Biochemist: The target is gonadal protein gdl from Neoptera, possibly just one domain of it: MCHSYLQVYFSRKYQMRVPIELLSGLANCLLNDTVFEIVKGLMEIQHVTEKHLFQQRLQVINKHTLEIQNMVNTTPDPEQQEIQKAILLTRHKEELKQTDMKLVLQLDQKVIISLIKKNRLKLCWYNI

The starting minibinder is: PRRREKESEREKALIEALELLFENVERRAKFIKRLMGDRGGEDIDEYSYSYLKELIIIIISILK

A model of the two together, with the target as the first chain:
């Protein structure tokens, strides 16, 4: 009892928002360690995926830096440079916003696909 | 006595699985905050609850 209370206490932030029907359904699935191993695998996949997606974001930022640098190198008039820089920064801000929305979707897709893939391996294993 | 021990083991496993799921959702929220900043912090929390519920539904569906 005390150990369960302490564990529930540390996780309370989300627990009150999850319907009891979902908790009961998950509990019925806990006949062995399979749920636990799936969830541990998701933690690892999400961590690796976040790193890869953040690297993609850095590549967009590097592209933006090079675009500004190229504009400066090819635009000798300082007043024109400031005008073009403002235009580029506005475009870069919008492109980065669209990139960030895309990266969140890709993270969620990777997580869902990984869940399906683990289940398909289990189904193939039972289908002899 | 073995029924109670088995029910206690299941409850412990449920709590551990939920804690890992909550941690996964928390990491996702931090990733989103790194990308988009603190704009819509309330919206991020609500999306996190929705995401957690979807994960649980998918896991139950797979294991049924």
């Amino acid at each position: 009892m005390c150990h369960s209370y302490l564990q529930v206490y540390f996780s309370r932030k989300y627990q009150m928002r999850v319907p009891i029907e979902l908790l009961s359904g998950l509990a019925n699935c806990l006949l062995n360690d399979t749920v636990f191993e799936i969830v541990k695998g998701l933690m690892e996949i999400q961590h690796v995926t976040e790193k890869h997606l953040f690297q993609q974001r850095l590549q967009v930022i590097n592209k933006h830096t090079l675009e500004i640098q190229n504009m400066v190198n090819t635009t000798p008039d300082p007043e024109q440079q400031e005008i073009q820089k403002a235009i580029l920064l506005t475009r870069h801000k919008e492109e980065l916003k669209q990139t960030d929305m895309k990266l969140v979707l890709q993270l969620d897709q990777k997580v869902i696909i990984s869940l399906i893939k683990k289940n398909r391996l289990k189904l193939c294993w039972y289908n002899i | 006595p073995r029924r109670r021990e088995k029910e206690s083991e299941r409850e412990k496993a449920l709590i551990e699985a939920l804690e890992l799921l909550f941690e996964n959702v928390e990491r996702r929220a931090k990733f989103i905050k790194r990308l988009m900043g603190d704009r819509g912090g309330e919206d991020i929390d609500e999306y996190s609850y929705s995401y957690l519920k979807e994960l649980i539904i998918i896991i139950i569906s797979i294991l049924k």

Where does it sit?

Structural biologist: Its two helices lie against a mostly helical site. The target offers hydrophobic side chains such as L22, L26, L30, F36, V39 and F54, along with charged ones such as K13, R17, E50 and D108. None of these binders has been made or assayed, so structures and outcomes alike are computed.

Biochemist: With the start as parent, what does E19→W + V25→P do?

Structural biologist: Binder E19 has no steady contact, and V25 rests on target Y14. The design ranks far worse and has no reliable pose. Proline probably disrupts the first helix, though tryptophan may contribute.

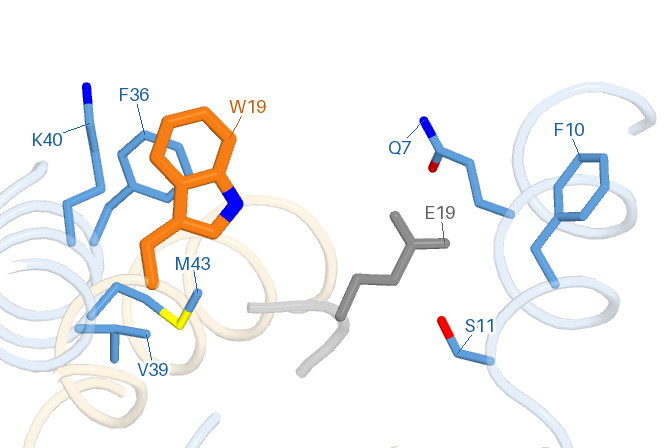
E19→W overlaid on the parent's pose near target F10 and F36, with the old side chain gray, the new one orange and target residues blue. Only one of the repeated predictions is pictured each time, with dashes for its possible hydrogen bonds; the text goes by what most predictions agree on, which may be fewer bonds.

Biochemist: And F31→Q + E46→T?

Structural biologist: Binder F31 lies against target E50, L53 and L107, while E46 forms a salt bridge with target R17. Predicted binding is reduced, and the pose is uncertain. Losing either the ring's hydrophobic cover or the charge pair could be responsible.

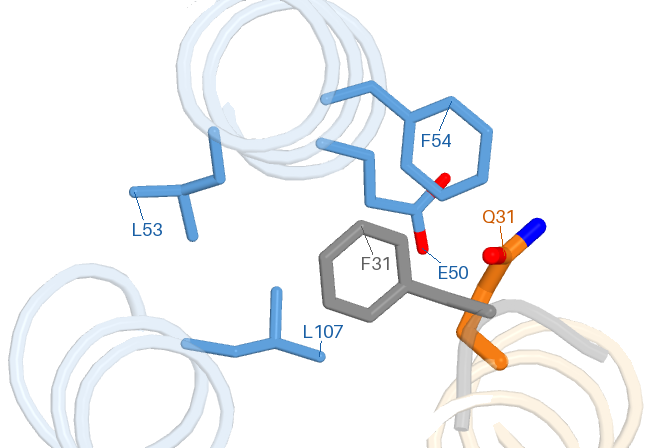
F31→Q beside target E50, L53, F54 and L107.

Biochemist: What about L35→N + I59→A?

Structural biologist: Binder L35 contacts target F54, R57 and D100, with a backbone hydrogen bond to R57; I59 grazes target L26 and V39. Predicted binding is much weaker, with no dependable placement. Both swaps remove hydrophobic bulk, a plausible cause.

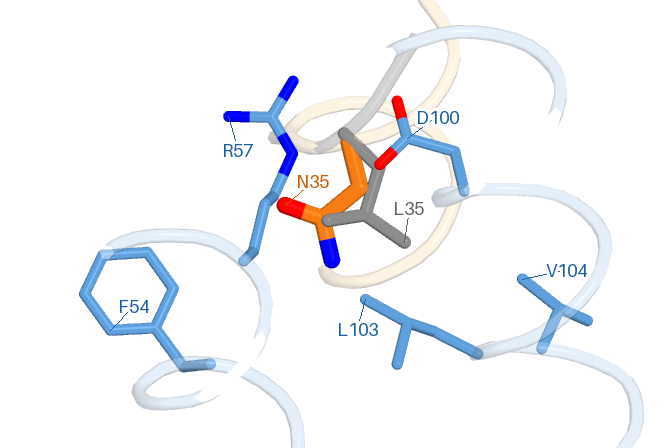
L35→N among target F54, R57 and D100.

Biochemist: How does E11→L + F31→H + K53→R fare?

Structural biologist: Binder E11 has no regular partner, F31 covers target L53 and L107, and K53 leans on target P19 and L22. It ranks worse, without a trustworthy pose. A more polar residue at 31 is again a suspect, though not isolated.

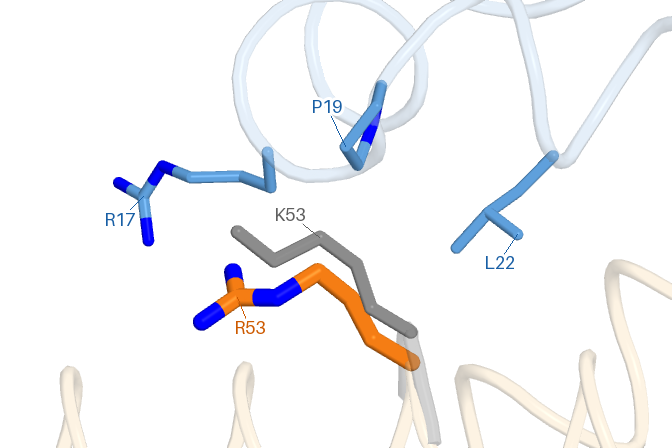
K53→R near target R17, P19 and L22.

Biochemist: What happens with I15→E + Y49→D?

Structural biologist: Binder I15 makes no lasting contact. Y49 sits against target K13, Y14 and R17 and hydrogen-bonds to the K13 backbone. Predicted binding is essentially unchanged, so the parent stays. E15 skims target Y14, D49 takes over the R17 salt bridge from binder E46, and binder L18 and F22 gain packing, perhaps offsetting the lost ring.

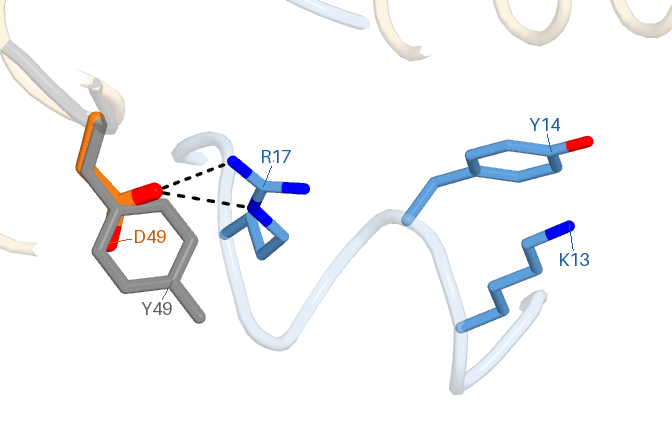
Y49→D with target K13, Y14 and R17.

Biochemist: And E11→S + L35→Q?

Structural biologist: Binder E11 lacks a steady partner, whereas L35 nestles against target F54 and R57. This design is predicted to bind more weakly, and its placement is unclear. A polar amide may be a poor substitute for leucine there.

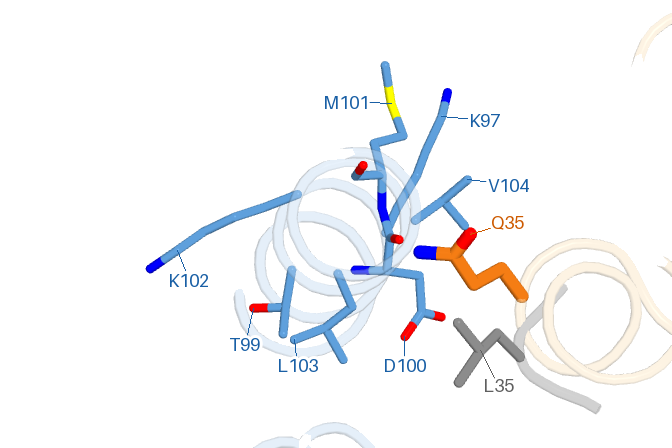
L35→Q overlaid on the parent's pose, with target D100, M101, L103 and V104.

Biochemist: What of F22→Y + E26→Y + E46→Q?

Structural biologist: Binder F22 touches target Y14, E26 pairs with target K13 and hydrogen-bonds to Y14, and E46 pairs with target R17. It ranks about level and isn't kept. Y22 contacts target F10, Y14, M16 and V18 and hydrogen-bonds to the M16 backbone, while Y26 and Q46 hold nothing steadily. Binder E19 now pairs with K13, so gains may balance losses.

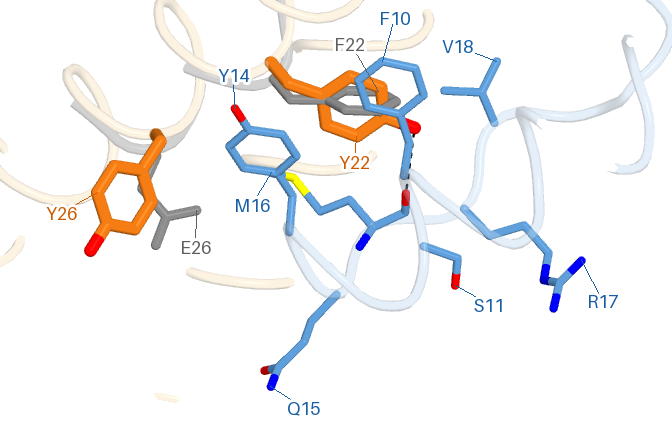
F22→Y + E26→Y near target F10, Y14, M16 and V18.

Biochemist: How about A17→T + L63→F?

Structural biologist: Binder A17 only brushes target V35, F36 and V39; L63 meets target C29, V35 and I38. Predicted binding is improved, making this the parent. T17 settles against target L30 and V39, and F63 keeps the leucine's partners while adding target N119. Both larger side chains plausibly fill spare room.

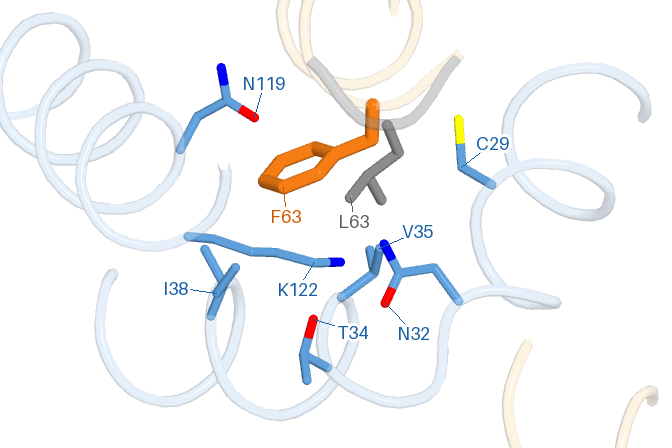
L63→F among target C29, V35, I38 and N119.

Biochemist: What does R27→L + R34→Q do?

Structural biologist: Binder R27 hydrogen-bonds to target H47 and pairs with E50, while R34 lies on target F54. The design ranks far worse, and no convincing pose emerges. Leucine may suit those polar neighbours poorly, or glutamine may cover F54 less well.

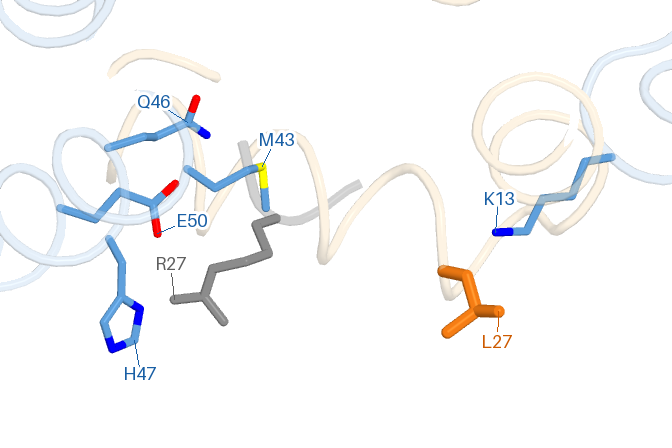
R27→L overlaid on the parent's pose near target Q46, H47 and E50.

Biochemist: And T17→Y + I60→T?

Structural biologist: Binder T17 contacts target L30 and V39; I60 spans target L22, G25, L26 and C29. Predicted binding is weaker. Y17 adds target F36, but T60 loses L22 and L26, and binder L14, L18 and L20 each shed packing. Tyrosine may wedge the surfaces apart, or threonine may be too small and polar.

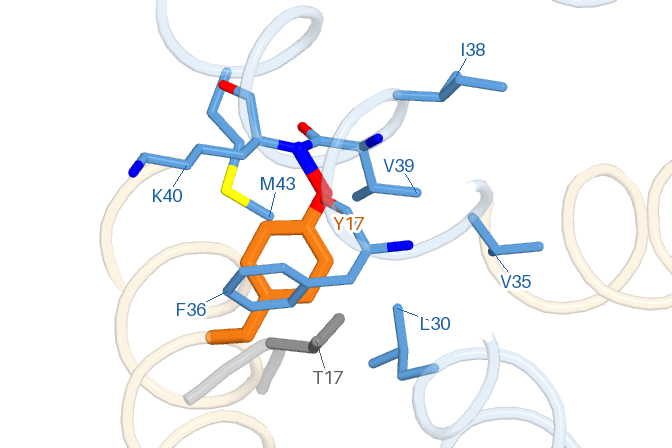
T17→Y beside target L30, F36 and V39.

Biochemist: What about L21→F + F31→H?

Structural biologist: Binder L21 touches target V39, and F31 rests on target E50, L53, F54 and L107. It ranks worse, with the pose unresolved. F21 might crowd the interface, but every design replacing F31 has fallen behind, suggesting that patch prefers a nonpolar ring.

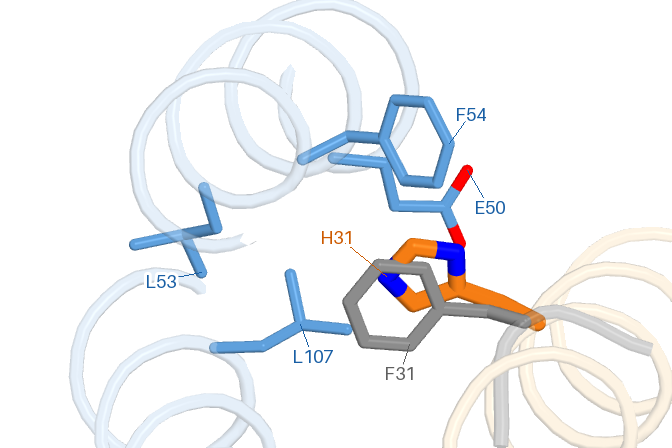
F31→H with target E50, L53, F54 and L107.

Biochemist: How does R27→N + E54→M fare?

Structural biologist: Binder R27 engages target H47 and E50, while E54 has no stable contact. The design is predicted to bind more tightly and becomes the parent. N27 just grazes target M43, Q46 and E50, and M54 reaches target I112. That hydrophobic contact may explain the gain; the arginine's salt bridge appears dispensable.

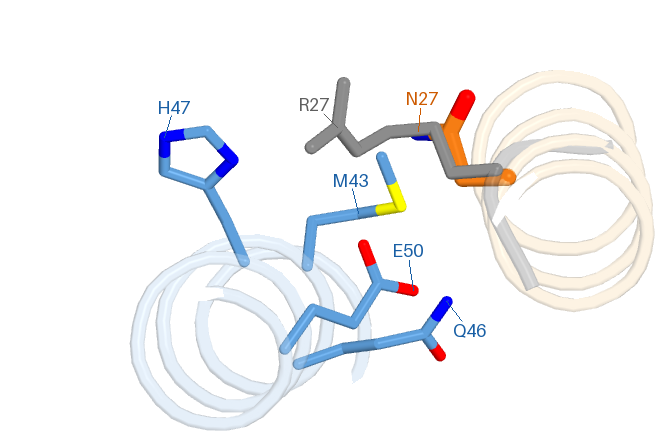
R27→N near target M43, Q46, H47 and E50.

Biochemist: And L14→A + S48→K + I56→V?

Structural biologist: Binder L14 contacts target L6, L26, A27 and L30, S48 brushes target M16, and I56 touches target L22. Predicted binding is about the same, so the parent stands. A14 retains only L6, K48 finds no steady partner, and V56 keeps L22. The contacts don't explain why losing so much packing costs so little.

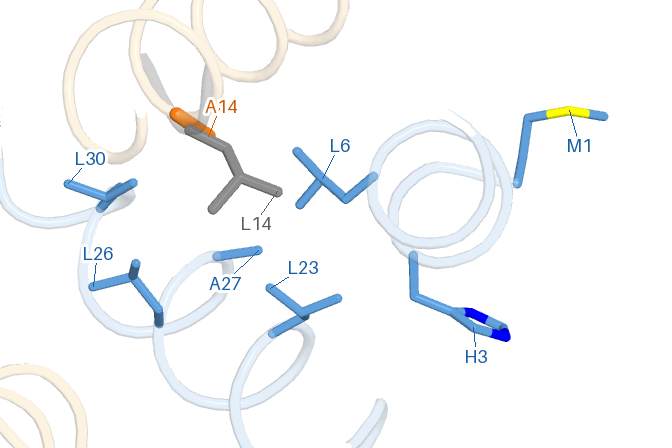
L14→A with target L6, L26, A27 and L30.

Biochemist: What happens with L35→Q + I59→H?

Structural biologist: Binder L35 sits among target F54, R57, D100 and L103, and I59 lies against target L115. Predicted binding is greatly reduced, with no credible pose. Both designs altering 35 and 59 together fare worse than L35→Q with E11→S, hinting that both hydrophobic residues matter.

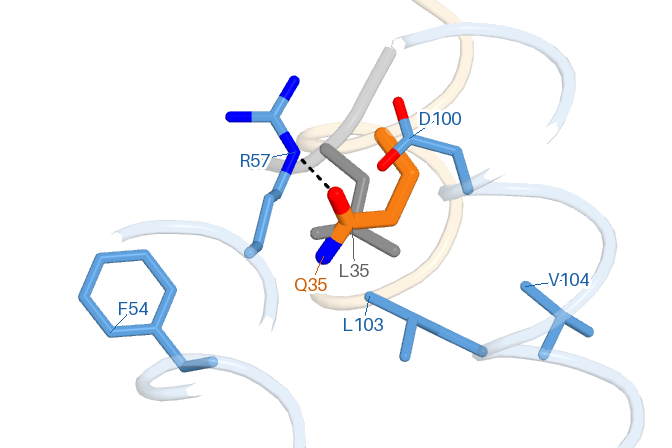
L35→Q among target F54, R57, D100 and L103.

Biochemist: What of A13→L + N24→M + K64→N?

Structural biologist: Binder A13 skims target L30, and K64 skims target C29. N24 contacts target M43 and Q46, hydrogen-bonding to Q46 through both side chain and backbone. The design ranks better and is the new parent. L13 covers target L30 and F36, M24 adds target L42 while keeping the backbone bond, and N64 remains marginal. Broader hydrophobic packing probably helps, though no swap is isolated.

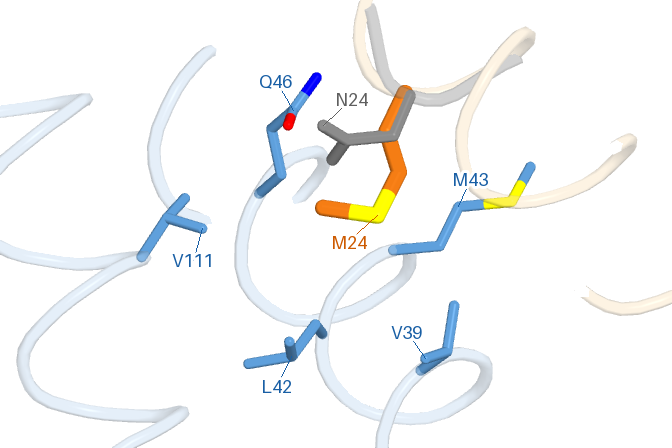
N24→M beside target L42, M43 and Q46.

Biochemist: And N27→R + K53→Q?

Structural biologist: Binder N27 lightly touches target Q46 and E50; K53 rests on target P19 and L22. Predicted binding is effectively unchanged, and the parent stays. R27 regains its hydrogen bond to target H47, and Q53 keeps the lysine's partners, suggesting neither position needs a positive charge.

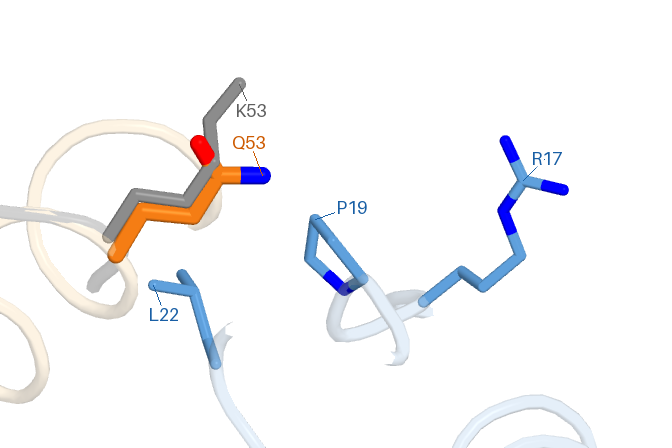
K53→Q near target R17, P19 and L22.

Biochemist: Which design is best overall?

Structural biologist: The one carrying A13→L + A17→T + N24→M + R27→N + E54→M + L63→F + K64→N. It ranks far better than the start, with a confidently modelled interface: PRRREKESEREKLLIETLELLFEMVENRAKFIKRLMGDRGGEDIDEYSYSYLKMLIIIIISIFN

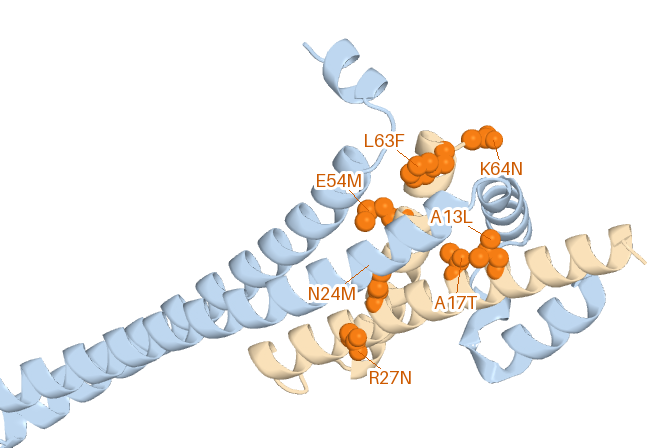
The final complex, with the target pale blue, the binder pale orange and side chains that differ from the start as orange spheres.

Biochemist: So what does this target want from a binder?

Structural biologist: The predictions favor hydrophobic coverage along both helices, though the swaps come in groups, so individual credit is inferred. Keep binder F31 and L35 over target L53, F54, L103 and L107, I59 against target L115, and I60 against target L22 and L26. Fill spare room with binder L13 and T17 near target L30, M24 by target L42, M54 on target I112, and F63 by target V35 and I38.

The salt bridges from binder 26, 27 and 46 look negotiable, and 14 and 49 tolerate smaller residues. The predictions argue against proline within the first helix, small or polar replacements at 31, 35, 59 and 60, and changing both arginines as in R27→L + R34→Q. Bulky rings at 17 and 21 also warrant caution.